# Substitutions in an antibody Fv against a birch Olee1-like protein

The target is an Olee1-like protein from silver birch, Betula pendula. Its binding site consists mostly of loops, with some strand and helix, and mixes hydrophobic with charged side chains. Nothing here is measured in a laboratory: structures and outcomes alike are computed predictions.

Target sequence: ESRFFVEGKVYCDNCRTQFVTKLSTYMKGAKVSLECRNREGGTLIYSSDSETDKSGTYRIPVDGDHEEEICEIALKKSSDPDCSEVSKDPFLKKSARISLTKNNGISTPVRLANPLGFMKKKPLPECAKALRELGMNPDDVIQ

Starting Fv: VH: QVQLVQSGAEVKKPGASVKVSCKAFGYTFTGHSIHWVRQAPGQGLEWVGWIRLGDNLKNYAQKFQGRVTMTRDTSISTAYMELSRLRSDDTAVYYCARSDNPRNYSDIWGQGTMVTVSS VL: DIQMTQSPSSVSASVGDRVTIACRASESVYTALNWYQQRPGKAPQLLIYAGGDLQSGVPSRFSGSGSGTDFTLTINSLQPEDFATYYCQQAHPARFTFGGGTKLEIK

The predicted pose of the binder on its target:
Amino acid sequence: ESRFFVEGKVYCDNCRTQFVTKLSTYMKGAKVSLECRNREGGTLIYSSDSETDKSGTYRIPVDGDHEEEICEIALKKSSDPDCSEVSKDPFLKKSARISLTKNNGISTPVRLANPLGFMKKKPLPECAKALRELGMNPDDVIQ
Amino acid sequence: QVQLVQSGAEVKKPGASVKVSCKAFGYTFTGHSIHWVRQAPGQGLEWVGWIRLGDNLKNYAQKFQGRVTMTRDTSISTAYMELSRLRSDDTAVYYCARSDNPRNYSDIWGQGTMVTVSS
Amino acid sequence: DIQMTQSPSSVSASVGDRVTIACRASESVYTALNWYQQRPGKAPQLLIYAGGDLQSGVPSRFSGSGSGTDFTLTINSLQPEDFATYYCQQAHPARFTFGGGTKLEIK
């Protein structure tokens, strides 16, 4: 009986910060997949592919309650060859966990996934200023 | 046996500075971030800032801008937090916590350092 | 900064009860929401990250859910060792705030 709509955005991480900044640009035509797996064996129970619209937004209708599953949105393919790198850090999930149940006290059917980003190979020159506006000091960076 | 070990308790007068150390064991120090979080007696947790250990990028809570400096010495796997111009409401336990980049959840915590500021 | 409102501020419950703790952000944090447990006199410990991911070694009776502005931590079948204070913490957009905490007292 439950119906959910998973909504999220895909961005180009122009500053390679691994989070959204004011210099991030949302990506039309990026491909993502919703994948739900059971907790015990990791068997894929449910899968739905989607593609971002001109605002960088995907919206995936999902039927049923998935309380007993682990559901994630994963990046599949960038729409911009200049911004297609995905982190290889083993501690960084390349996916956004999303809860698809009404048994968690949240009644709205729209579930917002964390934004996911492909990285630009080199940070934009303006990134230092953007980081300073977040209260960071890029001049402290040591290579 | 991953752990963070902090320096001992400090008693300071108003106007002084304190520097708390946080030494990491059992993991690759520069692959993570260190958060500093404080807790005044009987109060909740308050984020002070973080330092990304691989490239020294830092972010401080607005409340502490201009008074806090976070540094690290990668040769001894140690992070530091220095808080200047201390006042009595800076009295708190100061924790360091390891966080993965960039998700910033804190999976390993130090034991805490009590800093008491009194006249 | 993003304000985090945590409710209730305290709750008393019996062993075996189901307890739900709510956390609301003043603006969307997507799934960048973590939960910590702090036992008296101890450092906090991570329970839940990314809104709903259990940290290694955390009992399955703990669950986290939500996205956007509304999040919950649920303890199914409360145990005596769950006496503690629970904090939510937002990590989006790279500046962090904690909720005020929920003290769980076991009858």

Numbering runs sequentially along each chain. H: and L: mark the binder's heavy and light chains, and target residues carry no prefix.

Initially, CDR-H2 lies against M136, V141 and I142, and CDR-H3 meets Q18, L92 and K93. The light chain contacts F19, R97, L112, P115 and L134. Each step modifies the baseline, the best design so far, and is compared with it.

Step 1. H:G54→K replaces a CDR-H2 glycine that grazes I142, and L:D53→I a CDR-L2 aspartate resting against R97. The pair is predicted to stabilize binding and becomes the baseline. H:K54 forms a salt bridge with D89, while L:I53 covers R97 and I98. Elsewhere, H:R103 pairs with E72, and the backbones of L:T31 and L:A32 hydrogen-bond to N114. Both charge pairing and added hydrophobic contact plausibly help, though their shares cannot be separated.

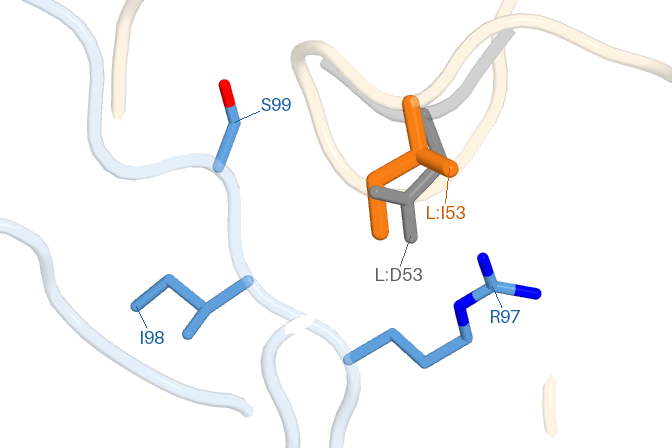
L:D53→I near R97, I98 and S99, with the old binder laid onto the new pose, the old side chain gray, the new one orange and target residues blue. The close-ups each come from a single predicted structure, whose polar contacts are dashed; the text follows the consensus of the predictions, so the two can differ.

Step 2. H:P102→H changes a CDR-H3 proline lying against L92 and K93, and L:Y30→S a CDR-L1 tyrosine covering L112 and P115. Predicted recognition of the target is far poorer, and the baseline stands. No reliable binding arrangement emerges. Serine may give up useful ring packing, or histidine may fit poorly in the proline's place.

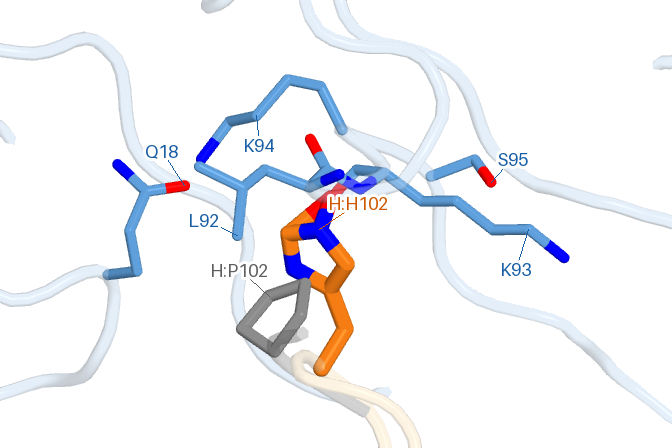
H:P102→H with Q18, L92, K93, K94 and S95.

Step 3. L:A32→K alone lengthens a CDR-L1 residue whose backbone hydrogen-bonds to N114. The variant is predicted to rank far below the baseline as a binder and is dropped. Its placement on the target is uncertain. A backbone that approaches so closely probably leaves no room for a long, charged side chain.

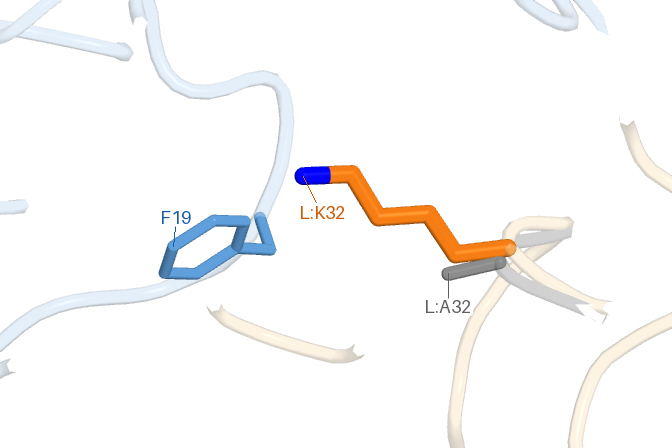
L:A32→K with F19, the old binder superposed on the new pose.

Step 4. H:G31→A in CDR-H1 and L:P93→G in CDR-L3 accompany H:R103→L in CDR-H3. The glycine brushes F91, and the proline F19 and V20. The arginine pairs with E72, hydrogen-bonds to S95 and lies against K93 and R97. The combination is a predicted setback for binding and is not kept. H:A31 meets F91, H:L103 turns to F19, and L:G93 has no lasting contact. The salt bridges to E72 and D89 disappear, suggesting that the new hydrophobic contacts do not repay the lost polar ones.

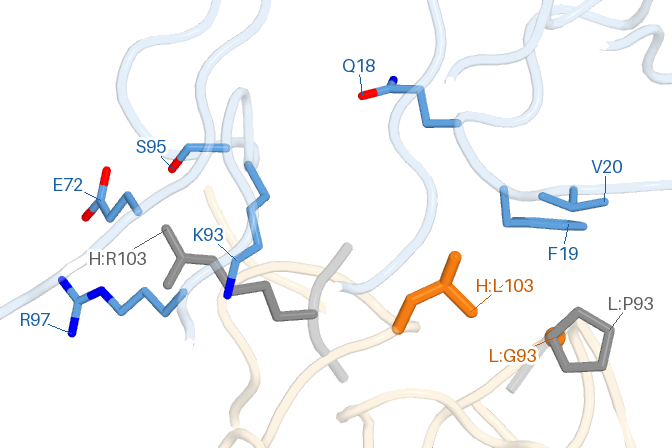
H:R103→L and L:P93→G with F19, V20, E72, K93, S95 and R97.

Step 5. H:L57→M alters a CDR-H2 leucine touching F19, M136 and V141, while L:P93→G again removes the proline near F19 and V20. The Fv is expected to bind more tightly, and both substitutions are carried forward. H:M57 lies along M136, D140 and V141, and L:G93 only skims F19. H:R52 gains L92 and H:N101 hydrogen-bonds to F91 and K94, although H:D55 leaves V141. Methionine and glycine are both more flexible than the residues they replace, which may let the loops settle.

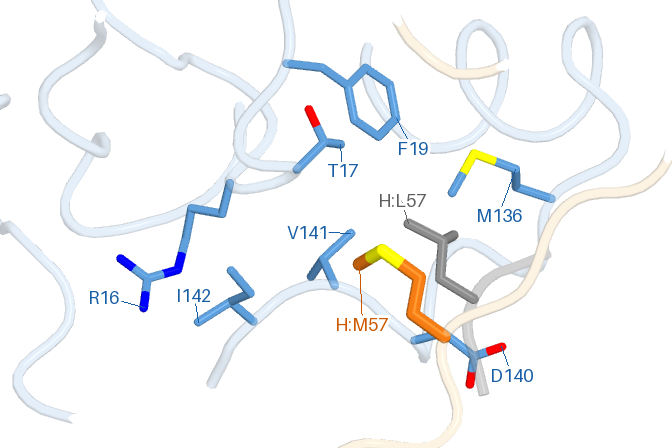
H:L57→M with F19, M136, D140 and V141.

Step 6. H:R52→Y, H:M57→R and H:N104→D come together. In CDR-H2, the arginine contacts L92 and I142, and the methionine M136, D140 and V141; the CDR-H3 asparagine scarcely reaches K94. The prediction is an impaired binder, so the baseline stays. H:Y52 hydrogen-bonds to D89, H:R57 trades M136 for I142, and H:D104 forms a salt bridge with K93. These gains may be outweighed by the loss of methionine packing, the H:N101 hydrogen bonds and the bridge to E72.

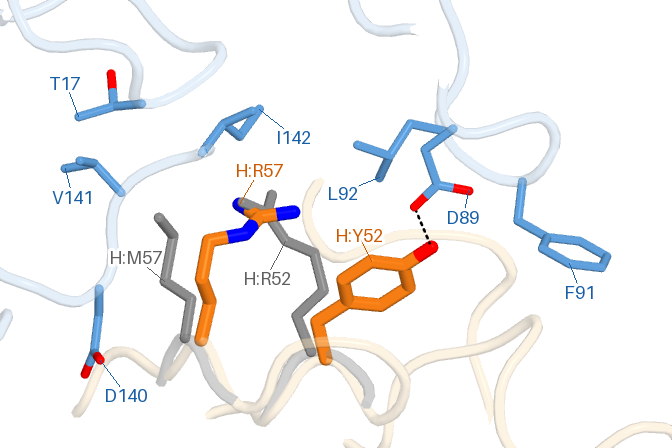
H:M57→R and H:R52→Y with D89, L92, D140, V141 and I142.

Step 7. H:D55→R reverses a CDR-H2 charge at the fringe of D140 and I142, and H:M57→H replaces the methionine on M136, D140 and V141. The pair is computed to destabilize binding severely and is discarded. No dependable complex is obtained, so contacts cannot explain the result. A rigid, polar histidine may be a poor match for the hydrophobic M136 and V141.

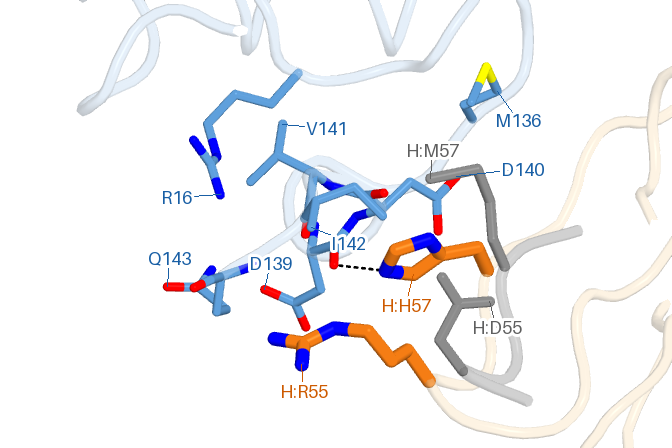
H:M57→H and H:D55→R with M136, D140, V141 and I142.

Step 8. H:Y105→E in CDR-H3 and L:V29→Q in CDR-L1 alter residues in marginal contact with R97 and N114, respectively. Modelled recognition is much poorer, and neither is retained. The Fv finds no well-defined position. Such faint original contacts do not account for this, but either residue might support the shape of its own loop.

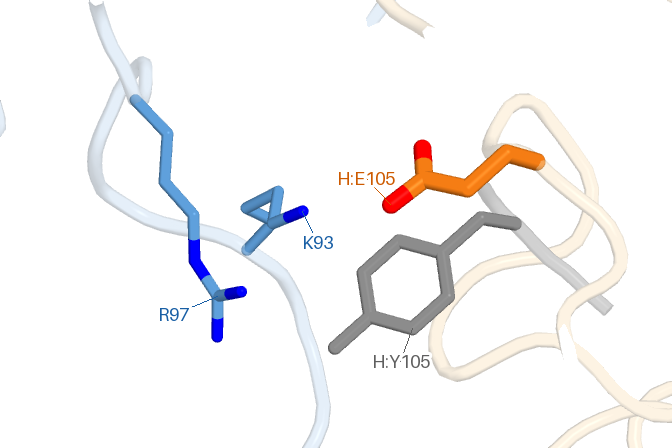
H:Y105→E with K93 and R97.

Step 9. L:Y30→T removes a ring lying on N114 and P115, and L:Y49→D a framework tyrosine that both rests against and hydrogen-bonds to R97. The variant is expected to rank far below the baseline, which is unchanged. Its binding geometry is unresolved. Aspartate could in principle pair with R97, but that apparently cannot make up for losing both aromatic surfaces.

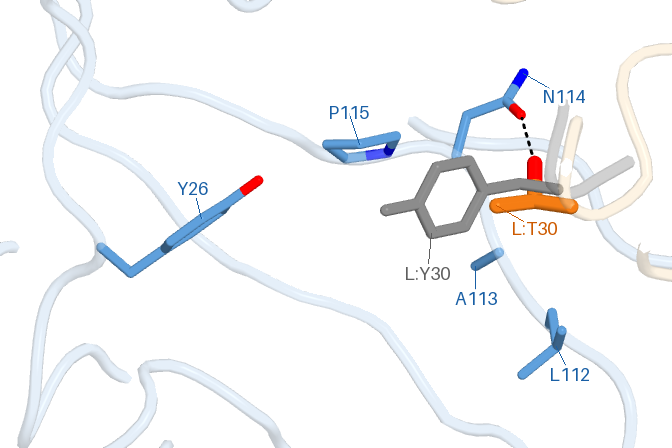
L:Y30→T with Y26, L112, N114 and P115.

Step 10. Within CDR-L1, L:V29→T changes the valine that grazes N114, and L:A32→R the alanine whose backbone bonds to it. Together they are a large predicted setback and are set aside. No new contacts can be assigned with confidence. The result echoes step 3 and suggests that long, positive side chains do not fit at L:32, although the threonine may contribute.

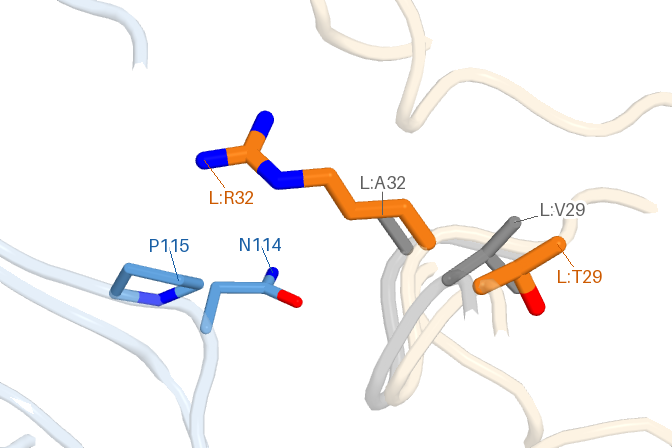
L:A32→R and L:V29→T with N114 and P115.

Step 11. H:M57→D replaces the methionine along M136, D140 and V141, while H:N104→Q and L:G93→Y enlarge residues that lightly touch K94 and F19, respectively. The Fv is predicted to bind far less tightly, and the baseline holds. The modelled arrangement is unreliable. Aspartate may be repelled by D140, and tyrosine may crowd CDR-L3.

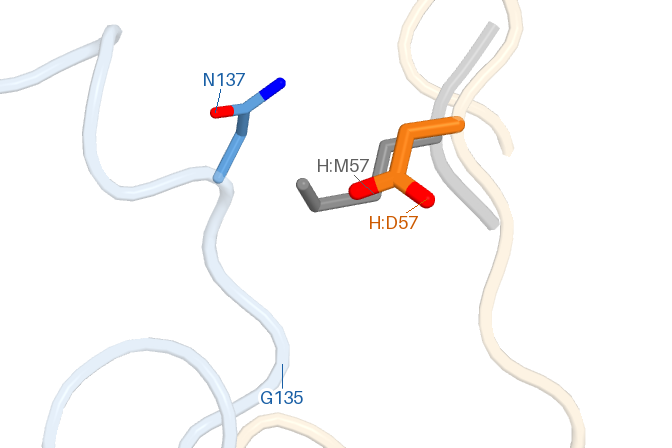
H:M57→D with G135 and N137, the old binder overlaid on the new pose.

Step 12. H:R52→Y and H:M57→V change the CDR-H2 residues covering L92, M136 and D140 through I142. With them, H:N101→M replaces a CDR-H3 asparagine hydrogen-bonded to F91 and K94. The computed result is a severely impaired binder, which is not pursued. It has no trustworthy placement. Valine's shorter reach, the missing asparagine amide or the loss of H:R52 could each be responsible.

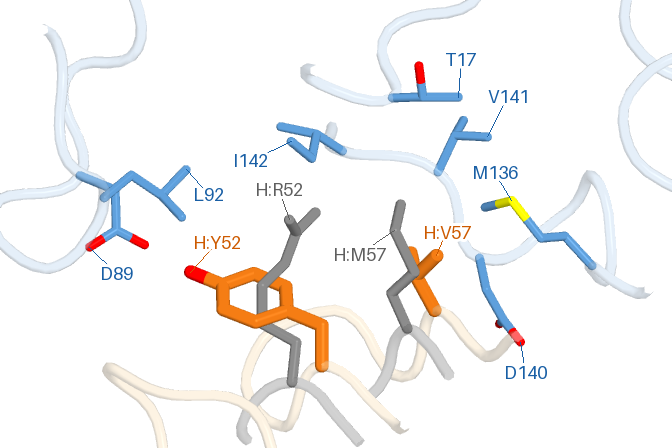
H:M57→V and H:R52→Y with D89, L92, M136, V141 and I142.

Step 13. L:G52→A adds a methyl group in CDR-L2, at the edge of S99 and N104, and L:A94→G removes one that rests on F19 from CDR-L3. The pair is predicted to be strongly destabilizing for binding and is rejected. L:A52 meets N104, but L:G94 hardly reaches F19. H:R52 also loses L92, and H:N101 its hydrogen bonds, so these small light-chain changes may shift the whole Fv.

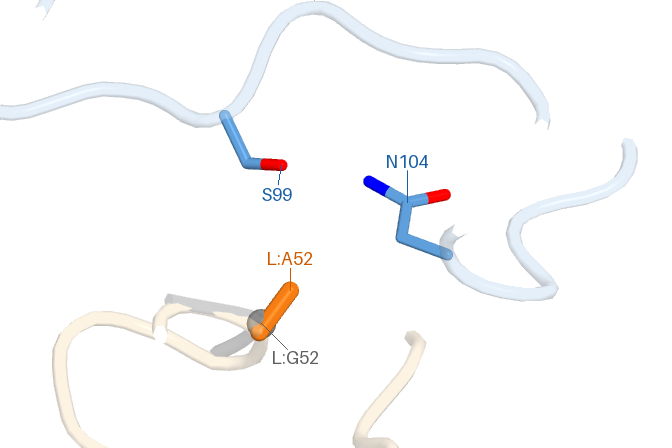
L:G52→A with the target's S99 and N104.

Step 14. H:H32→Y alone changes a CDR-H1 histidine with no persistent target contact. Predicted recognition is better, and the variant becomes the baseline. The tyrosine makes no lasting contact either, but H:P102 gains a backbone-to-backbone hydrogen bond with S95. The benefit is presumably indirect, perhaps because the larger ring helps position CDR-H3.

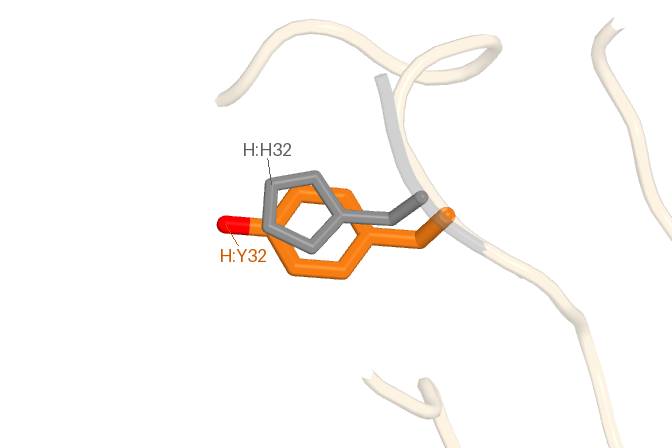
H:H32→Y, with no target residue near enough to be drawn.

Step 15. H:N56→G changes a CDR-H2 residue skimming D140, and H:P102→A the proline that touches K93 and bonds to S95. They are joined by L:T31→S in CDR-L1, where the backbone hydrogen-bonds to L112 and N114. The variant is predicted to rank above the baseline and replaces it. L:S31 keeps those bonds and adds one from its hydroxyl to the L112 backbone. H:G56 and H:A102 touch the target only lightly. H:T28 gains F91, while H:N101 exchanges its bond to F91 for packing against L92. The serine bond may help, but no variant isolates it.

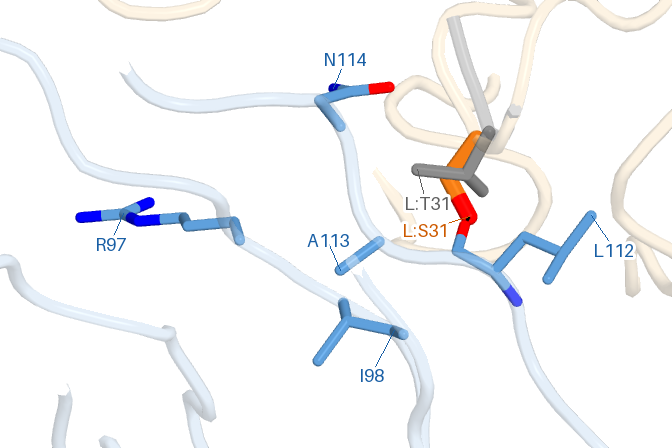
L:T31→S with R97, I98, L112, A113 and N114.

Step 16. H:R103→E reverses the charge of a residue that pairs with E72 but sits against the like-charged R97. L:I53→S shortens a side chain covering R97, I98 and S99. The change is about neutral for predicted binding, and the baseline is retained. H:E103 hydrogen-bonds to N114 and the R97 backbone, and L:S53 bonds to R97, while H:R52 loses L92 and I142. Better polar complementarity around R97 may balance the lost salt bridge and packing.

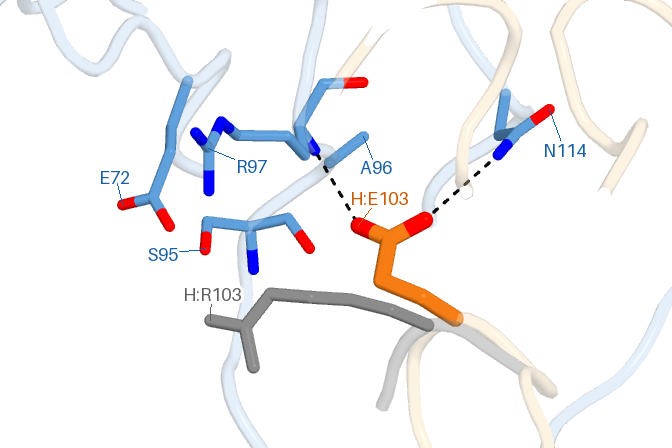
H:R103→E with E72, S95, A96, R97 and N114.

Step 17. H:N59→M replaces a CDR-H2 asparagine on M136, and L:G93→V the glycine bordering F19 and V20. The Fv is expected to bind less tightly, so neither is adopted. H:M59 spreads over F19, L134 and M136, whereas L:V93 makes no stable contact. H:W50 loses F19, and L:I53 loses I98 and S99. The methionine may displace existing packing, or the branched valine may strain its loop.

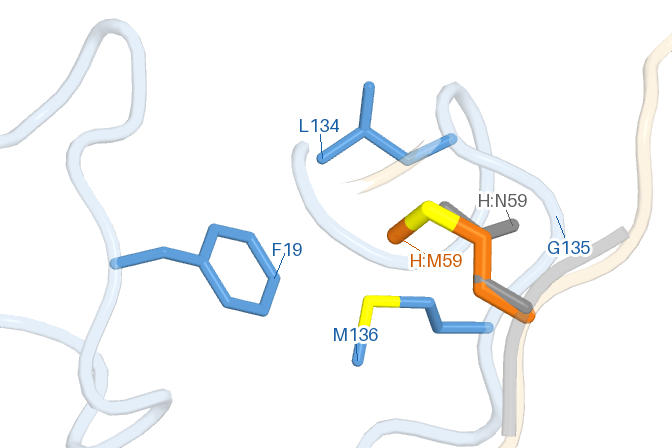
H:N59→M with F19, L134, G135 and M136.

Step 18. H:K58→W, H:N59→V and L:Y30→S are combined. The CDR-H2 lysine brushes M136 and D140, the asparagine contacts M136, and the tyrosine covers L112 and P115. The modelled binder is impaired, and the baseline remains. H:W58 lies along G135 through N137, with backbone bonds to N137, and H:V59 keeps M136. However, L:S30 no longer reaches P115, and H:R52 leaves L92 and I142. The tryptophan's new surface seems insufficient to offset these losses.

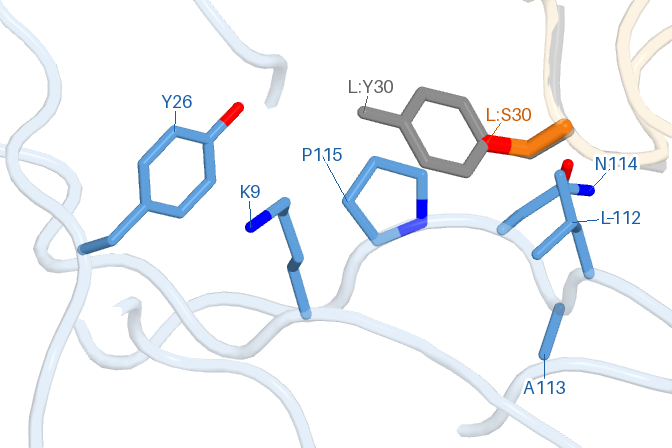
L:Y30→S with Y26, L112, N114 and P115.

Step 19. H:R52→W alone replaces the arginine spanning L92 and I142. It is predicted to destabilize binding and is not kept. The tryptophan merely grazes D89. Although H:M57 picks up I142, CDR-H3 loses its hydrogen bond to K94 and its salt bridge to E72. A broad, rigid ring probably cannot follow the path of the slender arginine.

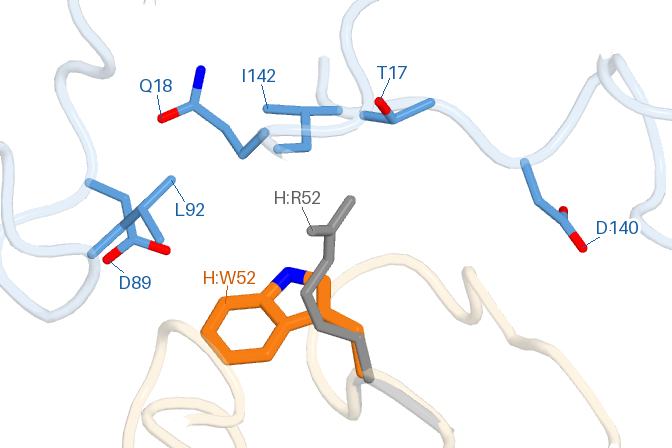
H:R52→W with D89, L92, D140 and I142.

The best design overall is the one from step 15, which has a confidently modelled interface and is predicted to bind far better than the start. It carries H:H32→Y, H:G54→K, H:N56→G, H:L57→M, H:P102→A, L:T31→S, L:D53→I and L:P93→G.

Final Fv: VH: QVQLVQSGAEVKKPGASVKVSCKAFGYTFTGYSIHWVRQAPGQGLEWVGWIRLKDGMKNYAQKFQGRVTMTRDTSISTAYMELSRLRSDDTAVYYCARSDNARNYSDIWGQGTMVTVSS VL: DIQMTQSPSSVSASVGDRVTIACRASESVYSALNWYQQRPGKAPQLLIYAGGILQSGVPSRFSGSGSGTDFTLTINSLQPEDFATYYCQQAHGARFTFGGGTKLEIK

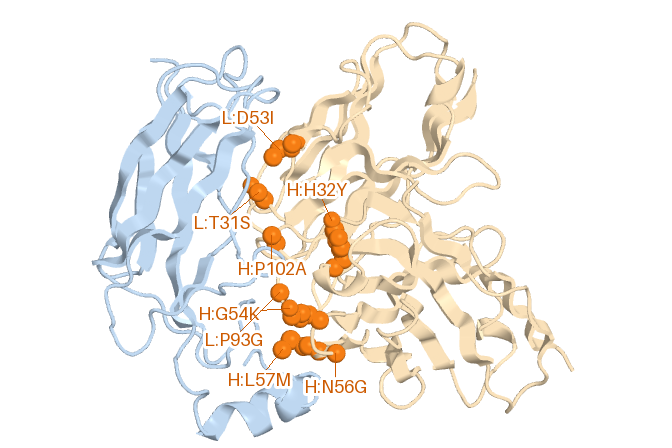
The whole final complex, with the target pale blue, the binder pale orange and side chains that differ from the start as orange spheres.

In the heavy chain, the predictions favor long, flexible side chains across CDR-H2: arginine at H:52 against L92 and I142, lysine at H:54 opposite D89, and methionine at H:57 along M136, D140 and V141. CDR-H3 contributes through H:N101 at L92 and K94, and through a polar residue at H:103, either arginine paired with E72 or, alongside L:S53, glutamate near R97. Tyrosine is favored at H:32 despite making no direct contact.

In the light chain, they favor a ring at L:30 over L112 and P115, followed by small residues at L:31 and L:32 that hydrogen-bond to L112 and N114. L:Y49 and L:I53 cover R97 through S99, L:A94 shares F19 with H:W50, and L:R95 holds L134.

The predictions most directly discourage a long, positive side chain at L:32 and a bulky ring at H:52. Combined substitutions also argue, less specifically, against charge at H:57, shrinking L:Y30, L:Y49 or L:A94, and enlarging L:G93. Throughout, they tend to favor added contacts that leave the existing packing and hydrogen bonds largely in place.